User: A tryptophan on a helix marks the binding site of this target, an EthD domain-containing protein from the Colletotrichum gloeosporioides species complex.

The target sequence is: MVFTSMVLACRKDGISHNEFERRYEQHLVLVEELCGNAMPLKHTRYYPQHGGADDQPIVLFGNNKEMKYDVIVTIEFEDEAAWQKFGAILSEPEAAAKIAADEDGFWDRNQMHVFNVGGVKVWERK

The starting minibinder, of 89 residues, is: GRMLLILARQQLLNTDDRAEKIRILQTAIRKASKALEIAQRKLAEDRRRAAAAGDTSPAAQELDDDGRRAVRYFQNQRRTLQEILRAIQ

Backbone model:
């Protein structure tokens, strides 16, 4: 049974959503370098479409003030133990410092949410 | 992101044993303290290089801003973990 973690993240003030996307994709290269065989089964980034003078996510329904995430990420692991191993590597002091330094260039850590998914239900058209 | 705190919070959910919760938090605090030390050393080193080169460019200023944020980041993680530890002792 797959263990899923979810990340909702915002870009740093002063950069475009395109630069954020570029930096996030490059950031994953660093993560892969640090984690090696502990990398997840699947790491999916959903980048919302952006528009307007302030380069914000295009929200089709709901409160625009509450939806400012520049990426929605799902991360899938074999099980919780695999997720914990991944977390343990990234929380080692030197790895954590490298990750934080890279994130400071593009990521707003004050506007993010991380949570682990308690259940996944899938409907698929055959 | 905030992997030290994220991992610790999930590990706390996985146990009801108070002694194990304390060990989880102490380990996370030790890691945050070491990460803070690394970030402080890097900031000091970057400042020495900029001073030696007389570099007051916008790029040098941005690097210093990033270094200060990294230091504050690990200070805040350590403080949050310490507060949680205090609450369960």

How do they meet?

Expert: All structures and binding effects here are a model's predictions, plausible but unmeasured. The binder's first helix lies against target Trp83 and its neighbours, the second covers target Pro93, and the third reaches target Ala100, Asp104 and Arg109. Each trial mutates the current lead, the best design so far, and is compared with it.

User: G1Y, M3N and L7F together: good idea or bad idea for binding?

Expert: Bad idea; predicted binding drops sharply. At the binder's tip, the Gly1 backbone hydrogen-bonds to target Glu103, while Met3 and Leu7 in the first helix cover the target from Trp83 to Leu90. The variant cannot be placed reliably, so its contacts are unknown, and no single mutation can be blamed.

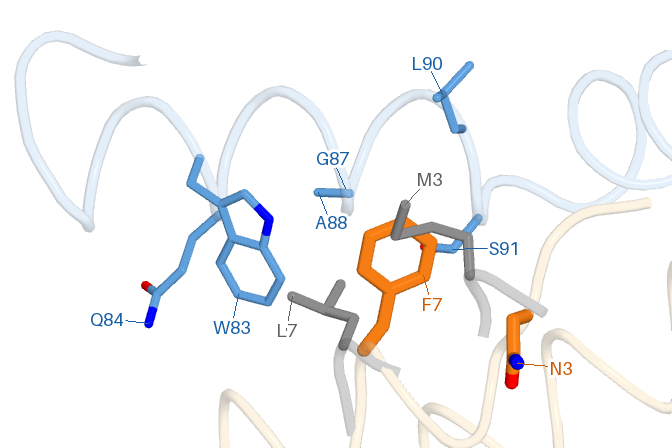
L7F and M3N, overlaid on the earlier pose, with old side chains gray, new ones orange, and target residues including Trp83, Gly87 and Leu90 blue. Throughout, dashed lines are the polar contacts of just the one model drawn; some don't hold up in repeat predictions, and the text doesn't count them.

User: Does K31Y impair binding?

Expert: Yes, predicted binding is severely impaired. Lys31, in the binder's second helix, forms a salt bridge with target Glu92 and rests on Pro93. Tyrosine removes the positive charge, a plausible cause, though there is no dependable pose to check.

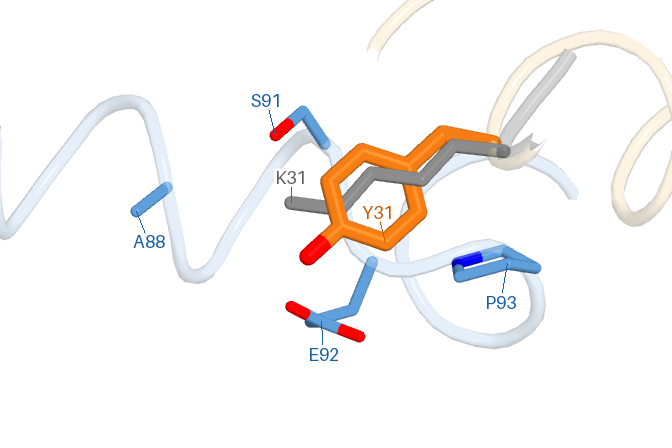
K31Y, overlaid on the earlier pose, near target Glu92 and Pro93.

User: If A39V were the only difference, would binding remain the same?

Expert: No, it is predicted to increase greatly, and this becomes the current lead. Ala39 in the binder's second helix has no stable target contact, whereas valine grazes target Ala97. Extra hydrophobic bulk may fill a gap, but a few contacts elsewhere disappear, and so light a touch hardly explains the size of the gain.

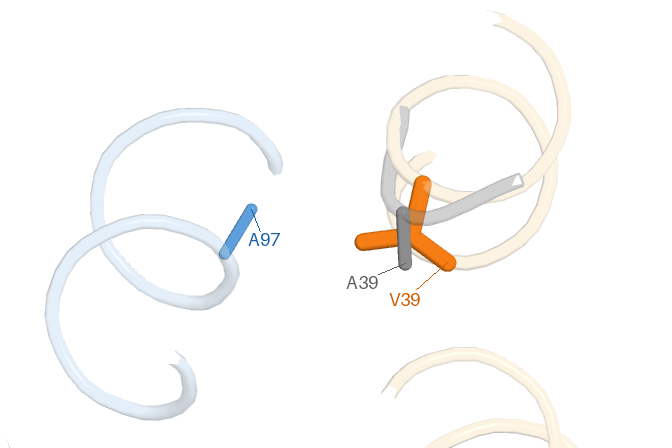
A39V beside target Ala97.

User: I'm worried A70N might wreck binding. Should I be?

Expert: No, it seems to leave predicted binding alone. Ala70 in the binder's third helix makes no lasting contact, while asparagine hydrogen-bonds to target Arg109. That bond may only repay the cost of stripping water from the amide. The current lead keeps alanine.

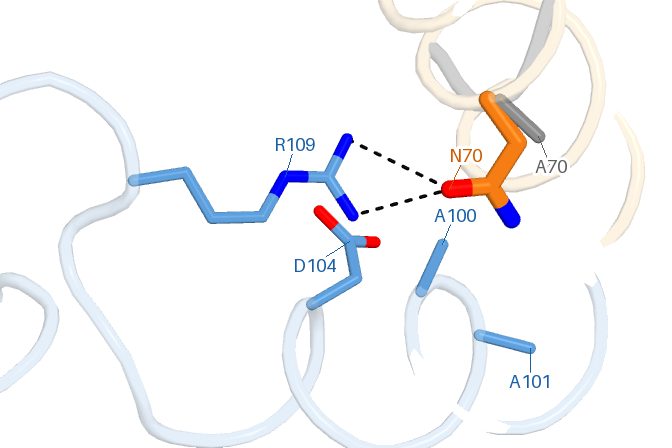
A70N near target Ala100, Asp104 and Arg109.

User: Were the binder to carry R2L, how would it fare?

Expert: Likely better, and the mutation is carried forward. Arg2 in the binder's first helix lies against target Arg109 and hydrogen-bonds to its backbone. Leucine only brushes target Arg109 and Met112, but it removes a positive charge from beside another and offers methionine a nonpolar neighbour, which may outweigh the lost bond.

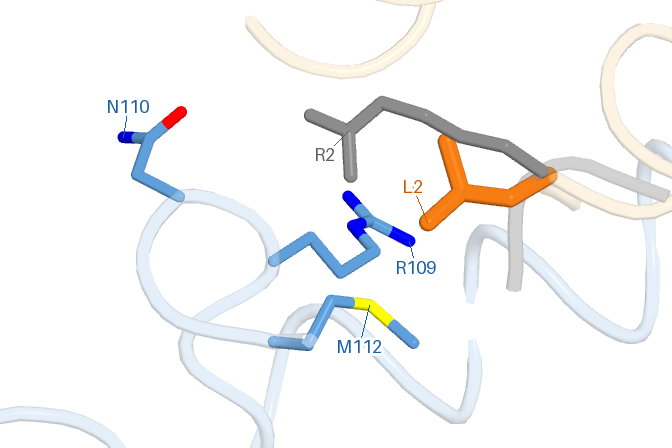
R2L near target Arg109 and Met112.

User: I'm curious whether L2M, K31R and F74S leave the target bound more firmly.

Expert: No, far less firmly, by prediction. Binder Met2 has no consistent contact, Arg31 skims target Ala88 and Ser91 without bridging to Glu92, and Ser74 gives up the phenylalanine's hold on target Ala96, Ala97 and Ala100. Losing either the salt bridge or the nonpolar cover could be costly; this trial cannot separate the three mutations.

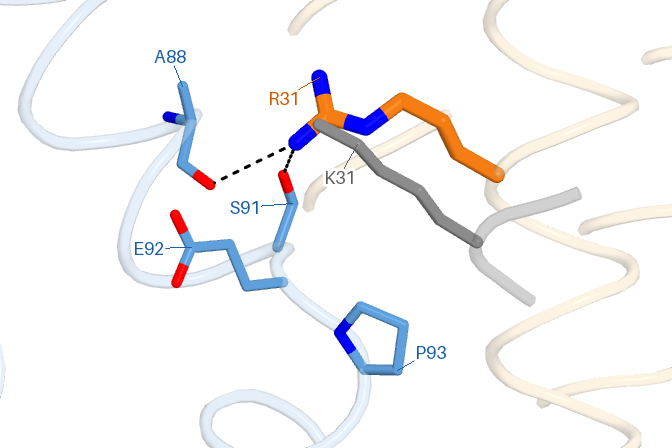
K31R near target Ala88, Ser91 and Glu92.

User: Does I38H impair binding to the target?

Expert: Yes, modelled binding is badly impaired. Both residues at this position in the binder's second helix sit against target Pro93 and Glu94, so the contacts explain little, although binder Lys31 loses touch with target Ser91. A polar, flat ring may suit proline's surface less well than branched isoleucine does.

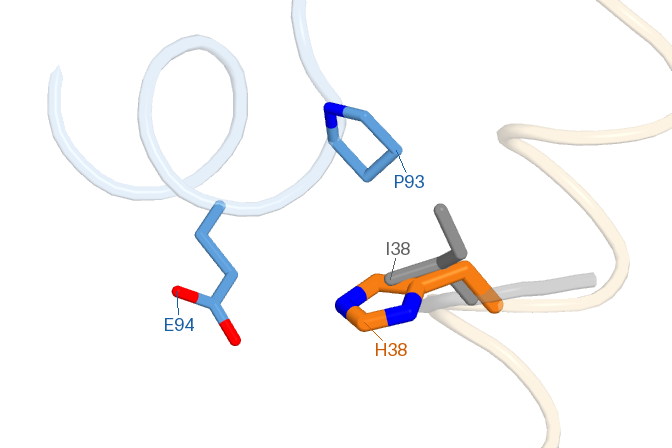
I38H at target Pro93 and Glu94, with the old binder overlaid on the new pose.

User: If D66S, A70N and Y73L were the only differences, would binding remain the same?

Expert: No, it is expected to increase, and all three join the current lead. In the binder's third helix, Ser66 hydrogen-bonds to target Asp104, where aspartate puts two negative charges together. Binder Asn70 meets target Ala100 and bonds to Arg109, while Leu73 keeps tyrosine's contact with Arg109 but not Ala100. Binder Glu62 also gains a salt bridge to target Lys12. Since A70N alone is neutral, the gain probably needs at least one of the others, perhaps through relief of repulsion.

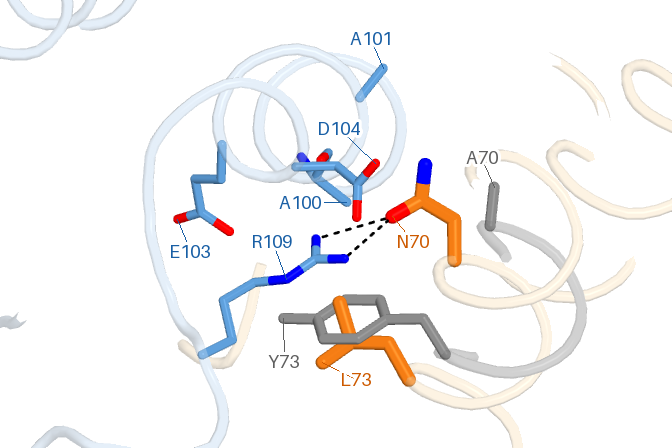
Y73L and A70N near target Ala100, Asp104 and Arg109.

User: Should I worry that R69W might wreck binding?

Expert: Binding is predicted to worsen, yes. Arg69 in the binder's third helix forms a salt bridge with target Asp104, despite lying near the target's positive Lys12. Tryptophan merely grazes target Asp104, Arg109 and Asn110, and binder Glu62 loses its bridge to Lys12. Charge pairing appears to matter more than bulk here.

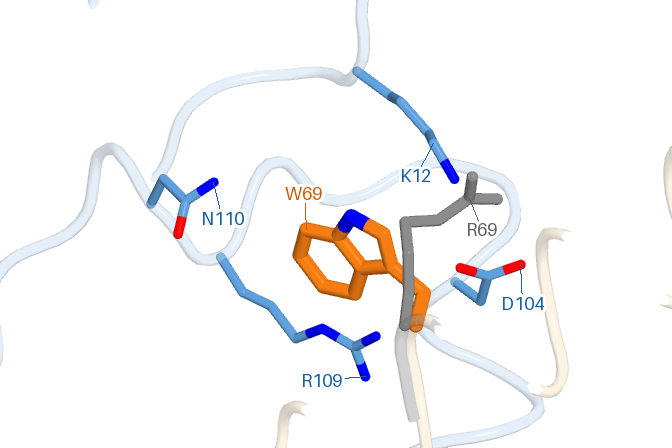
R69W near target Lys12, Asp104 and Arg109.

User: With N70F, how would the binder fare against the current lead?

Expert: Likely worse. Phenylalanine spreads over target Ala100, Ala101 and Asp104 but cannot make asparagine's hydrogen bond to Arg109. Binder Ile38 and Val39 also leave target Ala97, and binder Glu62 parts from target Lys12. Alanine does without that hydrogen bond too, so crowding by the ring is the likelier cause.

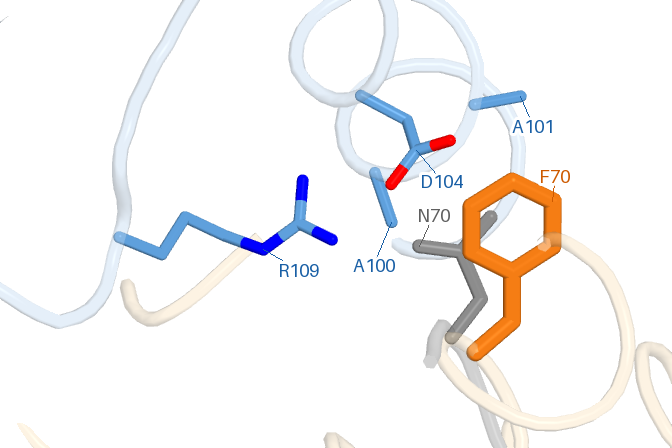
N70F near target Ala100, Ala101, Asp104 and Arg109.

User: I wonder whether L7H leaves the target bound more firmly.

Expert: No, about as firmly in the prediction, so leucine stays. Histidine, in the binder's first helix, keeps the contacts with target Trp83, Gln84, Gly87 and Ala88 and adds hydrogen bonds to Gln84. Binder Ile6 slips off target Trp83, however, and the changes may cancel.

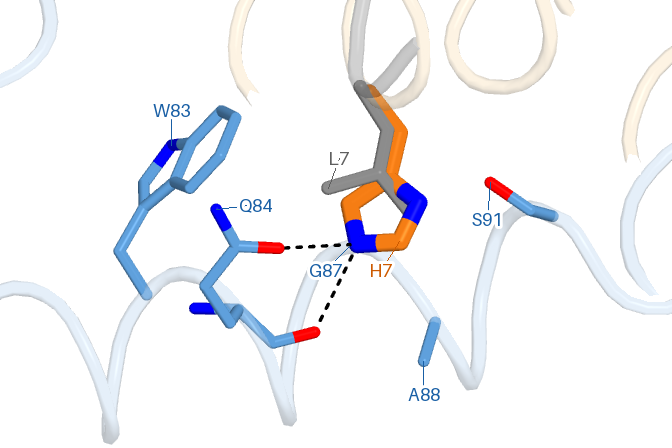
L7H near target Trp83, Gln84, Gly87 and Ala88.

User: M3S: good idea or bad idea?

Expert: Neither, really. Computed binding holds steady, and methionine stays. Serine retains the contact with target Leu90 and the backbone hydrogen bond to Ser91, while losing Gly87. Nearby packing thins a little too, yet a long side chain seems dispensable at this end of the binder's first helix.

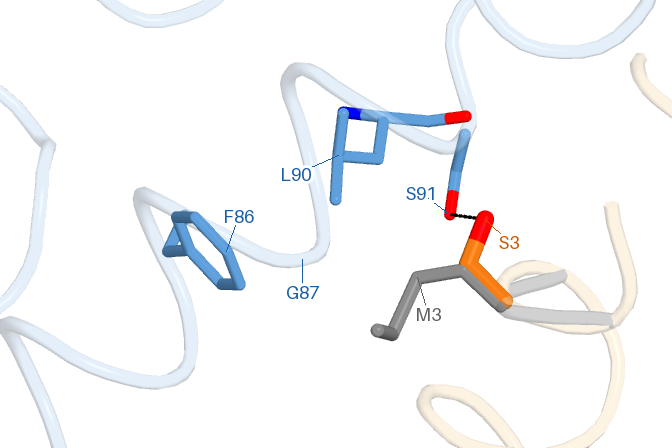
M3S near target Gly87, Leu90 and Ser91.

User: Does A35R impair binding?

Expert: Yes, predicted binding is impaired. Ala35 in the binder's second helix sits directly on target Pro93. Arginine also reaches target Ala96, but binder Lys31 comes off Pro93 and binder Ile38 off target Ala97. The long side chain may pry apart a close fit.

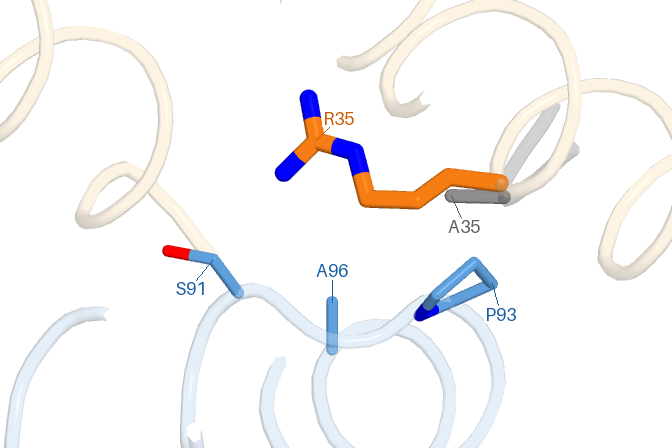
A35R near target Ser91, Pro93 and Ala96.

User: If A35K were the only difference, would binding remain the same?

Expert: No, it is predicted to decrease greatly. Lysine keeps alanine's contact with target Pro93, adds Ser91 and even forms a salt bridge with Glu92. But the binder shifts, losing backbone hydrogen bonds to target Glu103 and Ser91, as well as its Leu2 contact with target Met112. The new charge pair apparently cannot pay for that displacement.

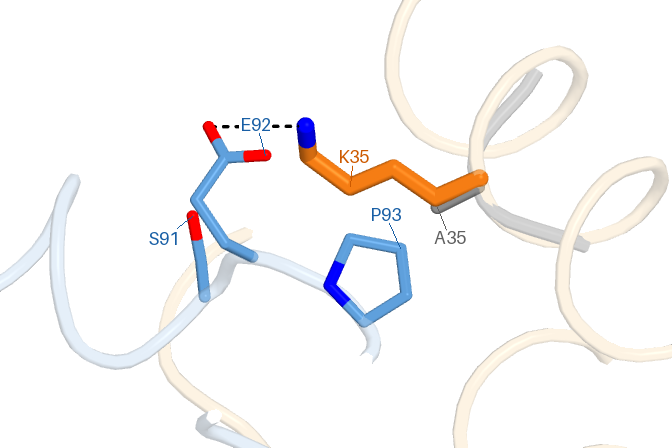
A35K near target Ser91, Glu92 and Pro93, with the old binder overlaid on the new pose.

User: I'm worried L4H, Q10H and A35L might wreck binding. Should I be?

Expert: Yes, binding is predicted to worsen. In the binder's first helix, His4 touches target Ser91 more lightly than leucine does, and His10 stays on target Trp83 but trades glutamine's hydrogen bond to Asn116 for one to Glu80. Binder Leu35 extends from target Pro93 to Ala96 and Ala97. Excess bulk at position 35 would fit the arginine and lysine results, but it is not isolated here.

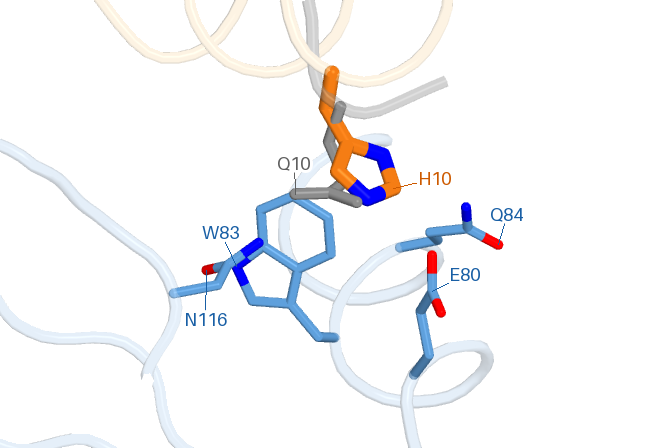
Q10H near target Glu80, Trp83 and Asn116.

User: Were the binder to carry N14D, how would it fare?

Expert: Likely on par with the current lead, which stays as it is. Asn14 in the binder's first helix hydrogen-bonds to target Glu80. Aspartate brings a like charge near that glutamate but bonds to target Gln84 instead, possibly offsetting the repulsion.

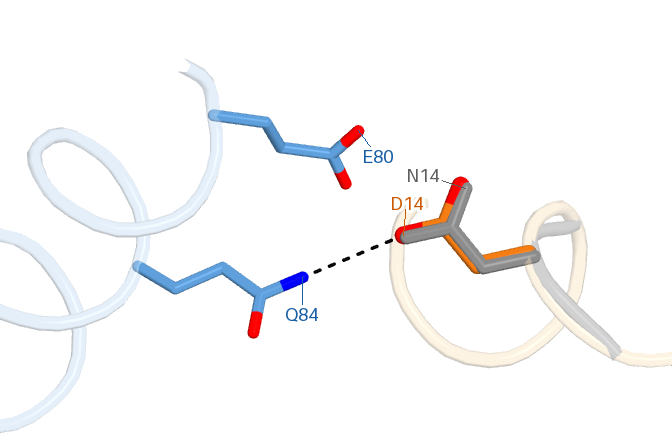
N14D near target Glu80 and Gln84.

User: Which design ranks highest overall?

Expert: The one carrying R2L, A39V, D66S, A70N and Y73L, which is predicted to bind far better than the start.

Its sequence is: GLMLLILARQQLLNTDDRAEKIRILQTAIRKASKALEIVQRKLAEDRRRAAAAGDTSPAAQELDDSGRRNVRLFQNQRRTLQEILRAIQ

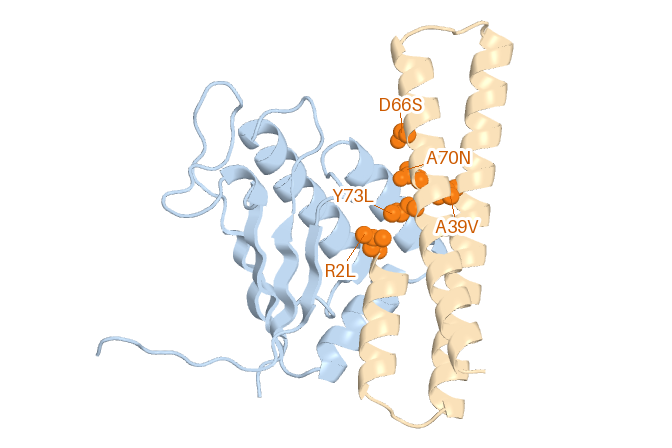
The whole final complex, with the target pale blue, the binder pale orange, and side chains that differ from the start as orange spheres.

User: What does this target want from a binder?

Expert: The predictions favor a close nonpolar fit over target Pro93, Ala96, Ala97 and Ala100. On the binder, that means a small alanine at 35, branched isoleucine at 38 and valine at 39, and probably phenylalanine at 74, although that position changes only alongside others.

Around this patch they favor matched charges, with binder Lys31 facing target Glu92 and binder Arg69 facing target Asp104. Binder Ser66, Asn70 and Leu73 are favored as a group, and leucine is preferred to arginine at position 2, near target Arg109 and Met112.

The binder's first helix covers target Trp83 with Ile6, Leu7 and Gln10, and appears more forgiving, accepting certain polar replacements singly at 3, 7 and 14. The predictions argue against long side chains at 35, histidine at 38, and aromatic rings in place of the charged or hydrogen-bonding residues at 31, 69 and 70, even when the larger residue touches more of the target.